# An antibody interface with a HicA family toxin

The target is a bacterial addiction module toxin of the HicA family. The site addressed here spans exposed strands, the loop following them and the ends of neighbouring helices.

Target sequence: MPKRLNAREIEAFLKKGGFVLVSQEGSHRKWMNRSTGRMVIVPMHQGKELPIGTMMSIIKGSGLSKDFFGL

Starting antibody Fv: VH: QVQLQQSGAELVRPGTSVKMSCKAAGYTFTKFFMGWIKQRPGHGLEWIGDIYIEKGATNYNEKFKVKATLTADTSSVTAYMQLSSLTSEDSAIYYCTRWEPGGRAYWGQGTLVTVSA VL: DIVMTQSPSSLAMSVGQKVTLSCKSSQSLYYSGLKKNGLAWYQQKPGQSPKMLVYFASNRASGVPDRFIGSGSGTDFTLTISSVQAEDLADYFCQQAFSSTLTFGAGTKLELK

Backbone model:
């Protein structure tokens, strides 16, 4: 079974990968990497795992590998 | 052309605070991070923190989180750094920087702070 | 924090000689999705602000002479000056731009003999 991460786990990896939180609008949190110019939006849903399609879209948009996220 | 003009040199006493400025020109101020760097002989370059101007979001080096406070005023197109509880260890040149995607940086000319009894 | 280690700490050279400066990081700076390393090199001449020479480990910044060559990947990086000129007298710093906490190497001082 593929491992799925919740929003807080994803954000912890994004921070390690050079992303900083720059804004929040409702349940959506915007992260930017000032060195690469990449931006991702993380939907925050109380402790729930992200849908796998959403999780993979964030990882792809980040420019970081699946391995970086422990996947 | 991107221009970052920093405020003048400061001679201050221990235990006080100082607030320095970095006036920006030549770009859309709110759409970028403004960073701050400390330079002291024998200690190299140290990153203090950044502010994302549009929302005022700050990201500090933990080493400086109590020492430094980053703010910005979009109406005057100016970023600020305040240093508190000054000691001789705070005597340094302080630069503002604007980071650009792809790794480019634009540097101000520096503000010399001298903390002297 | 990512520790950046530069060597040598200082170096004396004659004009025209080849210079190789080392920078090593305590962890990989490689963005696999971009195939780039988050590593920059800066030159600082006496009394001046730092000036970017190289970004993404090997991309020369605009206006930087061809004699400045950045290379390396992962944790091991070099800046090569193929034929040193008198105006290259300066301090040279590497900086990682991989983590959200930016860190610099201690620098290499380049002097003329």
């Amino acid at each position: 079974m593929p491992k799925r991460l919740n929003a807080r786990e994803i954000e912890a990896f994004l921070k390690k990968g050079g992303f900083v939180l720059v804004s929040q609008e409702g349940s959506h949190r915007k992260w930017m990497n000032r060195s690469t110019g990449r931006m991702v939006i993380v939907p925050m849903h109380q402790g729930k795992e992200l849908p796998i399609g959403t999780m993979m879209s964030i990882i792809k948009g980040s420019g970081l590998s699946k391995d970086f996220f422990g996947l | 052309q991107v221009q970052l003009q920093q405020s003048g040199a400061e001679l201050v006493r221990p235990g006080t605070s100082v607030k320095m400025s970095c006036k920006a020109a030549g770009y859309t101020f709110t759409k970028f991070f403004m960073g701050w760097i400390k330079q002291r002989p024998g200690h190299g370059l140290e990153w203090i923190g950044d502010i994302y101007i549009e929302k005022g979001a700050t990201n500090y080096n933990e080493k400086f989180k109590v020492k430094a406070t980053l703010t910005a005023d979009t109406s005057s197109v100016t970023a600020y750094m305040q240093l508190s509880s000054l000691t001789s260890e705070d005597s340094a040149i302080y630069y503002c920087t604007r980071w650009e995607p792809g790794g480019r940086a634009y540097w101000g000319q520096g503000t010399l702070v001298t903390v002297s009894a | 924090d990512i520790v950046m280690t530069q060597s040598p700490s200082s170096l004396a050279m004659s004009v025209g000689q080849k210079v190789t400066l080392s920078c090593k990081s305590s962890q990989s700076l490689y963005y696999s999705g971009l195939k780039k390393n988050g590593l920059a090199w800066y030159q600082q001449k006496p009394g001046q602000s730092p000036k970017m020479l190289v970004y993404f480990a090997s991309n020369r910044a605009s206006g930087v002479p061809d004699r400045f060559i950045g290379s390396g990947s992962g944790t091991d990086f070099t800046l090569t000056i193929s034929s040193v000129q008198a105006e290259d007298l300066a301090d040279y710093f590497c900086q990682q731009a991989f983590s959200s906490t930016l860190t610099f190497g201690a620098g290499t001082k380049l002097e003329l003999k």

All structures and binding effects described here were computed, not measured. Numbering runs sequentially along each chain; residues marked heavy or light belong to the antibody. Each variant was built on the best design so far, the incumbent, which stayed unless displaced.

## The CDR3 loops and the heavy-chain face

The model indicated that aspartate in place of heavy Glu100, leucine in place of heavy Pro101 and isoleucine in place of light Phe56 left binding about the same. The leucine still lay against target Gly37. Light 56 lost target Thr36, and heavy Gly102 its backbone hydrogen bond to target Ser35, apparently at little net cost.

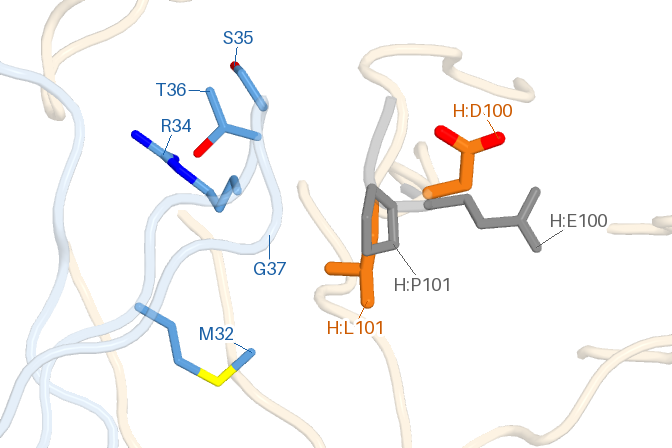
Replacements at heavy Glu100 and Pro101 beside target Arg34 and Gly37, with old side chains gray, new ones orange and target residues blue. Dashes in these pictures mark polar contacts in a single prediction; the text goes by what most predictions agree on, which may be fewer bonds.

The next variant carried methionine in place of heavy Arg104 and leucine in place of light Ala97; predicted affinity increased, and it became the incumbent. Heavy 104 made no steady contact either way, and light 97 kept its backbone hydrogen bond to target Ser35. Heavy Pro101 moved from target Gly37 to Thr36, but the contacts did not explain the gain.

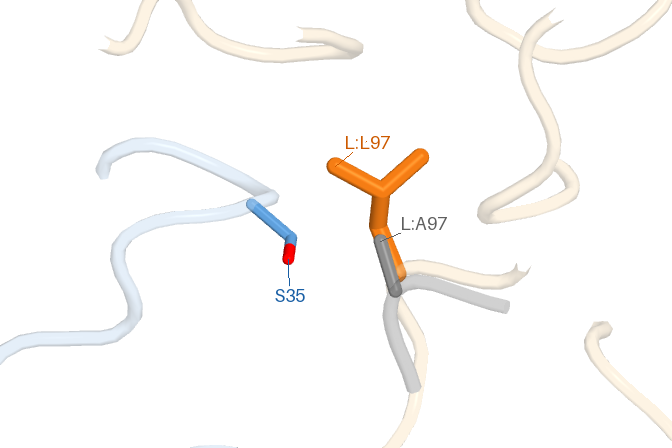
Leucine in place of light Ala97, beside target Ser35.

With glycine in place of heavy Phe33 and aspartate in place of light Ser99, modelled binding was weaker. The phenyl ring had covered target Val20, Val22, Met32 and Arg34, and glycine left this largely nonpolar patch uncovered, a plausible cause. Light 99 only grazed the target in either form.

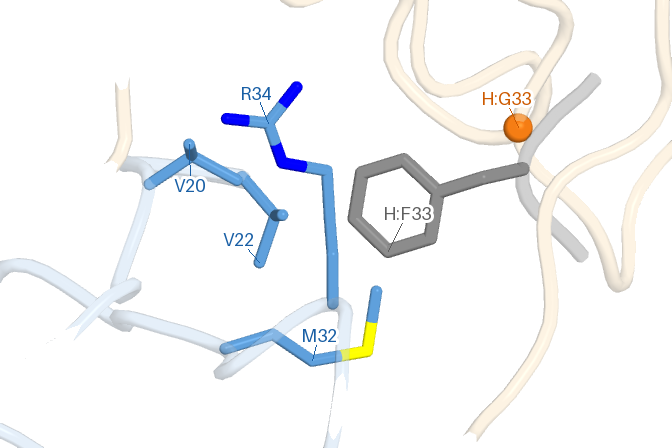
Glycine in place of heavy Phe33, opposite target Val20, Val22, Met32 and Arg34.

## Around target Arg34 and light CDR1

The computed affinity conferred by asparagine in place of light Gly33, aspartate in place of light Ser100 and glutamate in place of light Leu102 trailed the incumbent's by far. No reliable binding arrangement emerged, so the cause remained uncertain. The glycine and serine had hydrogen-bonded through their backbones to target Gly63 and Arg34 respectively, and larger side chains may have disturbed those close approaches.

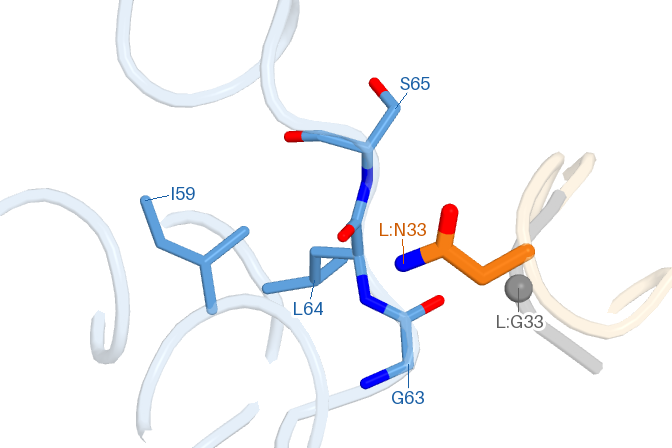
Asparagine in place of light Gly33, overlaid on the earlier complex near target Gly63 and Leu64.

After aspartate was put in place of heavy Ala105 and histidine in place of light Tyr31, predicted binding was reduced. Heavy 105 stayed off the interface. The tyrosine had hydrogen-bonded to target Gly17 and Asn33 and rested on Thr36 and Leu64; the smaller, more polar histidine kept only Thr36.

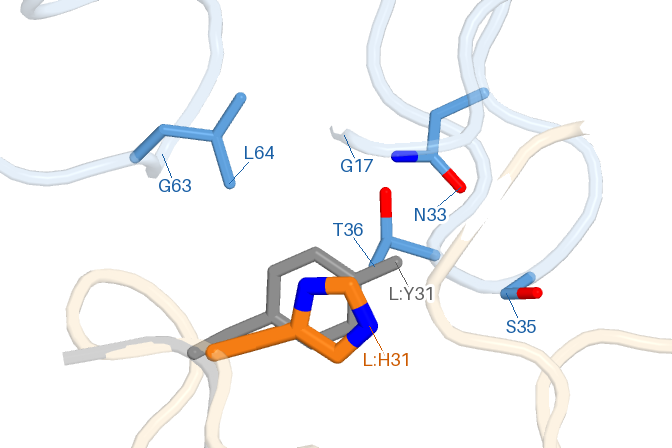
Histidine in place of light Tyr31, near target Gly17, Asn33, Thr36 and Leu64.

According to the model, tyrosine in place of heavy Phe33, asparagine in place of heavy Asp50 and isoleucine in place of light Thr101 greatly weakened the interface. Neutral asparagine gave up the salt bridge to target Arg34, and light 101 lost its faint contact there. The antibody bound differently, with the tyrosine on target Gly17, Thr36 and Leu64, suggesting that an anchor had been lost.

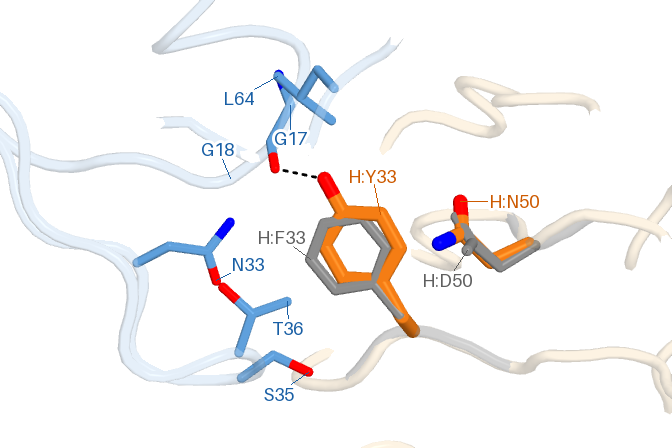
Replacements at heavy Phe33 and Asp50 near target Gly17, Thr36 and Leu64, with the earlier antibody overlaid on the variant's complex.

A variant with phenylalanine in place of light Tyr31 and glutamate in place of light Leu34 showed increased predicted affinity and became the incumbent. The ring kept target Thr36 and Leu64, so its former hydrogen bonds appeared dispensable. Glutamate retained leucine's contacts with target Thr36 and Arg38 while adding a salt bridge to the arginine. Light Ser32 also gained hydrogen bonds to the backbone of target Gly63 and Ser65.

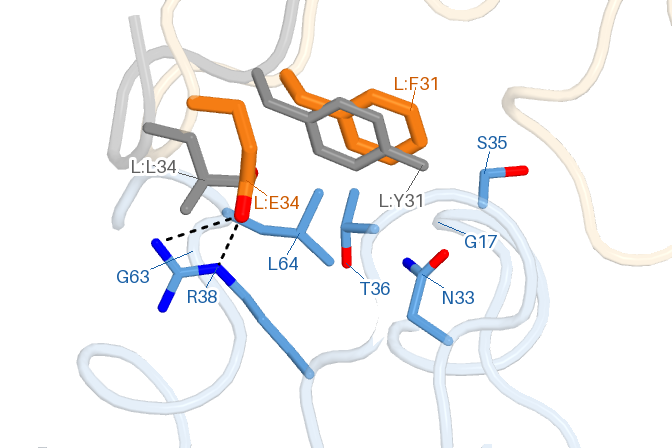
Phenylalanine and glutamate in place of light Tyr31 and Leu34, near target Thr36, Arg38 and Leu64.

## Light CDR3 and its neighbours

With phenylalanine in place of heavy Tyr52 and lysine in place of light Ser100, modelled binding was much weaker. Heavy 52 still covered target Val22 and Met32. The serine had nestled against target Lys15 and Gly18, hydrogen-bonding to the Lys15 backbone; lysine kept only the backbone bond to target Arg34. A long, positive side chain probably suited this basic neighbourhood poorly.

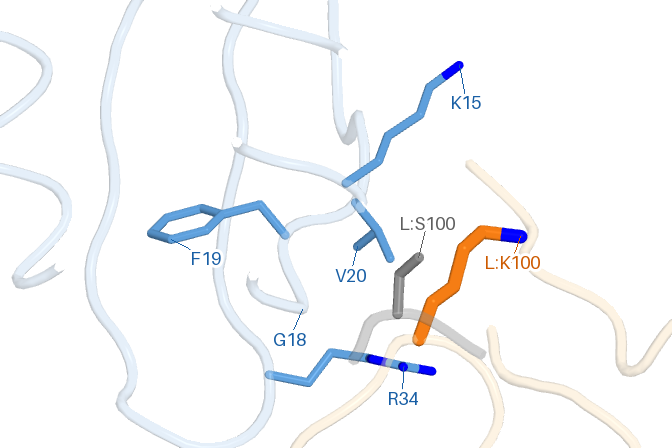
Lysine in place of light Ser100, near target Lys15, Gly18 and Arg34.

The predicted affinity with leucine in place of heavy Gly102 and glycines in place of light Ser32 and Phe98 fell far below the incumbent's. Heavy 102 lost its backbone bond to target Ser35, and light 32 its bonds to target Gly63 and Ser65. Light 98 kept a backbone bond to target Gly18 but surrendered its ring contacts with Gly17, Leu64 and Phe68. Any of these losses could have contributed.

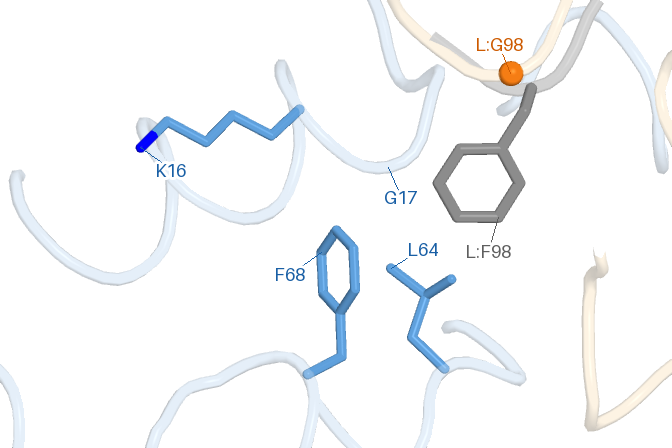
Glycine in place of light Phe98, opposite target Gly17, Leu64 and Phe68.

After phenylalanine was put in place of heavy Tyr52 and asparagine in place of light Leu97, computed binding was essentially unchanged. The ring stayed on target Val22 and Met32, and asparagine added a hydrogen bond to target Ser35 without evident benefit. This suggested that light Lys100 had been the main liability in the earlier variant bearing heavy Phe52.

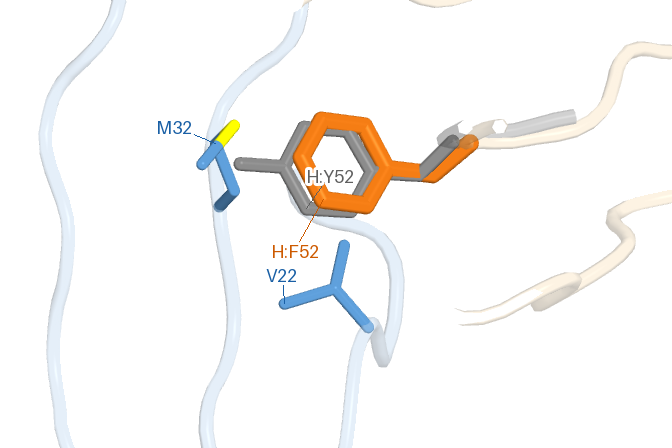
Phenylalanine in place of heavy Tyr52, against target Val22 and Met32.

The model indicated that threonine in place of light Ser32 and lysine in place of light Leu102 severely weakened the interface. Threonine touched target Ser65 but lacked serine's hydrogen bonds. Lysine bonded to target Ser35 yet brought positive charge close to Arg34, and light Phe98 and Ser100 each lost a backbone bond. Repulsion may have displaced light CDR3.

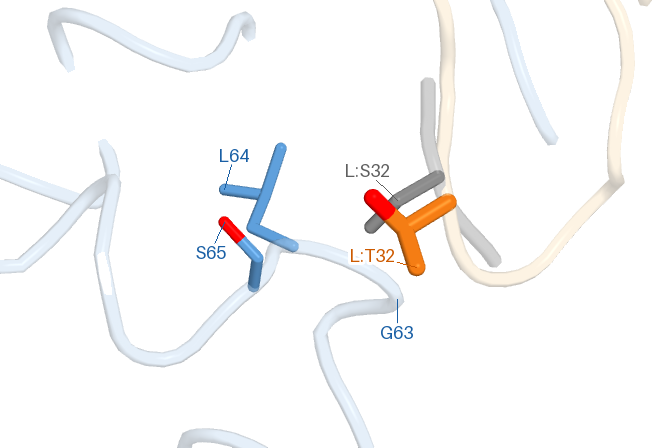
Threonine in place of light Ser32, beside target Gly63 and Ser65.

## Light CDR1 and the heavy-chain contacts

The next variant had glutamine in place of light Phe31 and alanine in place of light Gly33; predicted affinity decreased sharply. Glutamine merely brushed target Ser35 and Thr36 and missed Leu64. Alanine touched target Gly63 without glycine's backbone bond, and light Ser32 lost its hydrogen bonds too. The loop seemed to need the ring, the glycine or both.

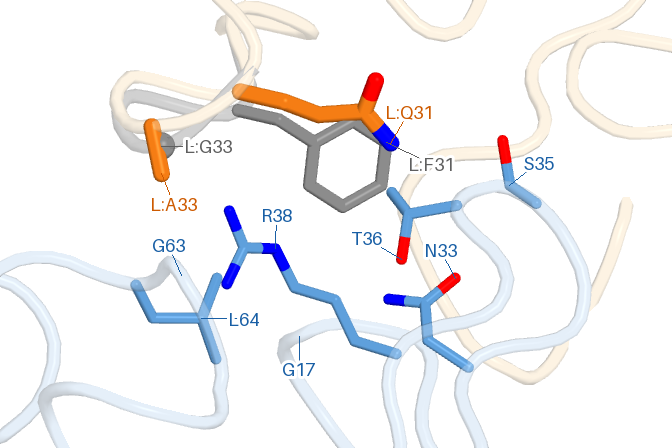
Glutamine and alanine in place of light Phe31 and Gly33, near target Thr36, Gly63 and Leu64.

With lysine in place of heavy Pro101, tyrosine in place of light Ser32 and leucine in place of light Gly38, modelled binding was stronger, giving a new incumbent. Lysine and leucine both reached target Thr36, which their predecessors had not held in the previous incumbent. Tyrosine traded hydrogen bonds for packing on target Ser65, while light Phe31 gained target Arg38 and Gly63. Fuller packing may have outweighed light Phe98's lost contacts with target Gly17 and Leu64.

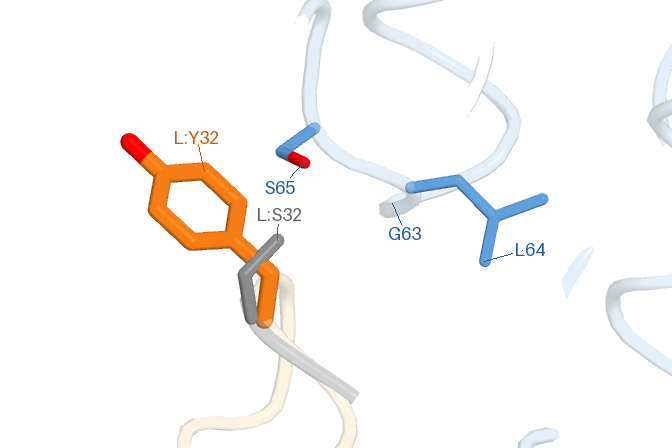
Tyrosine in place of light Ser32, beside target Gly63 and Ser65.

The computed affinity conferred by leucine in place of heavy Phe33, arginine in place of light Tyr32 and isoleucine in place of light Phe98 trailed the incumbent's. Arginine maintained contact with target Ser65. However, leucine kept target Met32 and Arg34 while missing Val20 and Val22, and isoleucine did not reach target Phe68. Aliphatic side chains apparently covered less than the rings had.

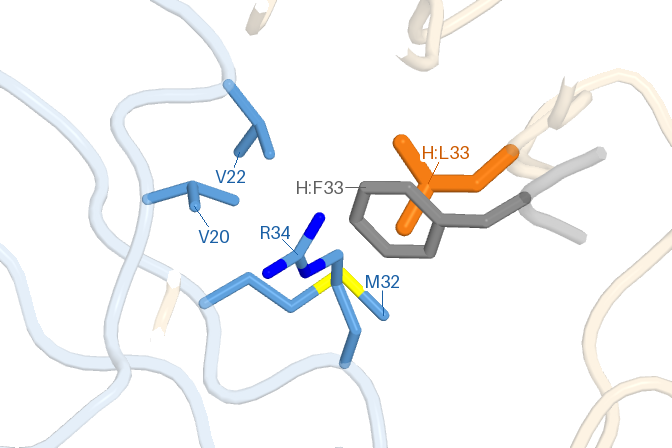
Leucine in place of heavy Phe33, opposite target Val20, Val22, Met32 and Arg34.

After methionine was put in place of light Phe31 and leucine in place of light Glu34, predicted binding was greatly reduced. The antibody shifted, leaving methionine on target Gly17, away from the ring's former seat. Leucine lay on target Thr36 and Leu64, and the Arg38 salt bridge was gone. New salt bridges from heavy CDR2 evidently did not compensate.

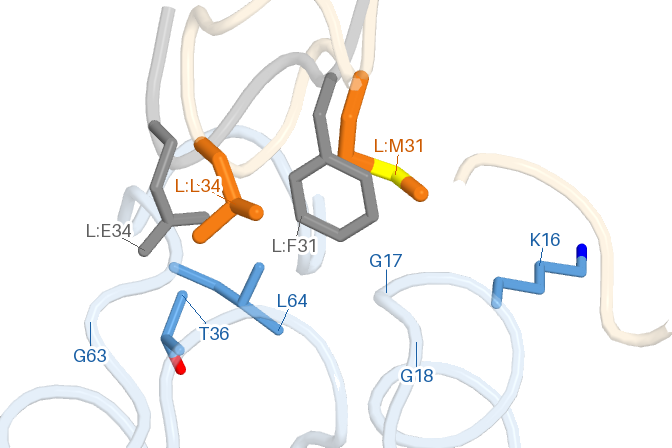
Replacements at light Phe31 and Glu34 near target Gly17, Thr36 and Leu64, with the earlier antibody overlaid on the variant's complex.

According to the model, tryptophan in place of heavy Asp50 and histidine in place of heavy Lys101 weakened the interface drastically. The complex could not be placed with confidence. Tryptophan could not reproduce the salt bridge to target Arg34, a likely cause, although the lysine's contact with target Thr36 was also at stake.

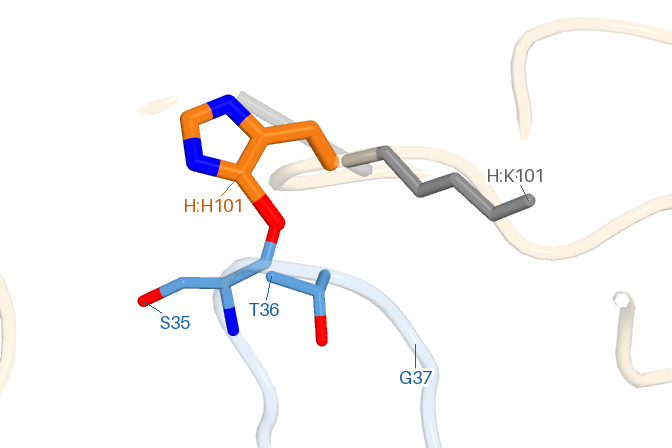
Histidine in place of heavy Lys101, near target Ser35, Thr36 and Gly37.

A variant with valine in place of heavy Gly102 and leucine in place of light Tyr32 roughly matched the incumbent in predicted affinity. Leucine still rested on target Ser65. Heavy 102 lost its backbone bond to target Ser35, perhaps offset by light Ser100 regaining one to target Lys15.

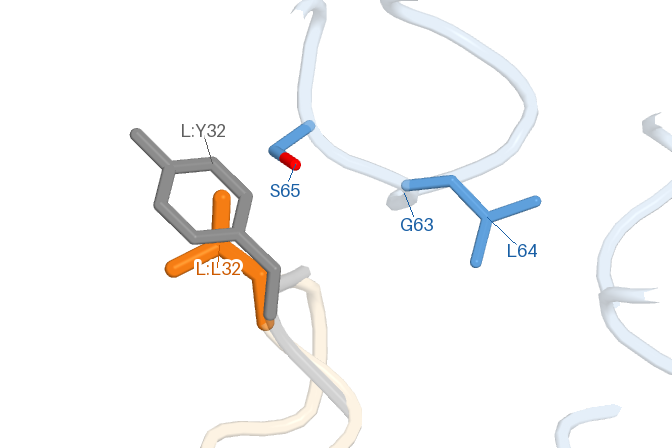
Leucine in place of light Tyr32, beside target Ser65.

## What the target wants from a binder

The best design carried heavy Lys101 and Met104 with light Phe31, Tyr32, Glu34, Leu38 and Leu97. It had a confidently modelled interface and was predicted to bind far better than the start.

Final sequence: VH: QVQLQQSGAELVRPGTSVKMSCKAAGYTFTKFFMGWIKQRPGHGLEWIGDIYIEKGATNYNEKFKVKATLTADTSSVTAYMQLSSLTSEDSAIYYCTRWEKGGMAYWGQGTLVTVSA VL: DIVMTQSPSSLAMSVGQKVTLSCKSSQSLYFYGEKKNLLAWYQQKPGQSPKMLVYFASNRASGVPDRFIGSGSGTDFTLTISSVQAEDLADYFCQQLFSSTLTFGAGTKLELK

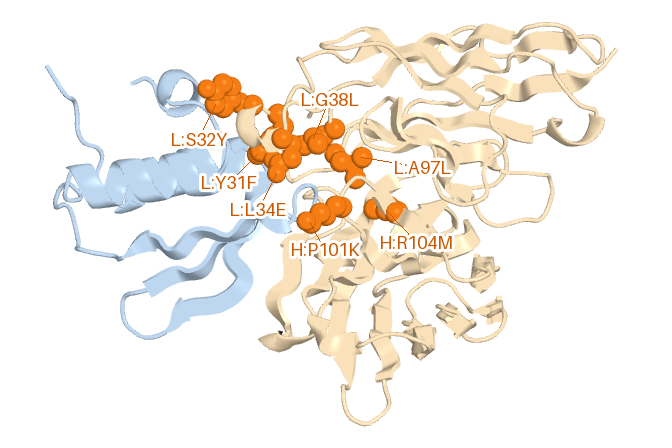
The final complex, with the target pale blue, the antibody pale orange and side chains differing from the start as orange spheres.

Because replacements came in groups, individual preferences remained inferences. The predictions favored acidic partners for the target's arginines: heavy Asp50 for Arg34 and light Glu34 for Arg38. They favored phenylalanine at heavy 33 and a ring at heavy 52 over the target's Val22 and Met32 patch, light Phe31 over target Thr36 and Leu64, and light Phe98 against target Phe68. Added packing on target Thr36 from heavy 101 and light 38 also accompanied a gain.

Small residues were favored at light 33 and 100, where the backbone approached the target, whereas light 32 and 97 and heavy 102 tolerated some variety. The changes to avoid, by these predictions, were stripping away the contact rings, removing either acidic partner, and placing lysine at light 100 or 102 near the target's own positive charges.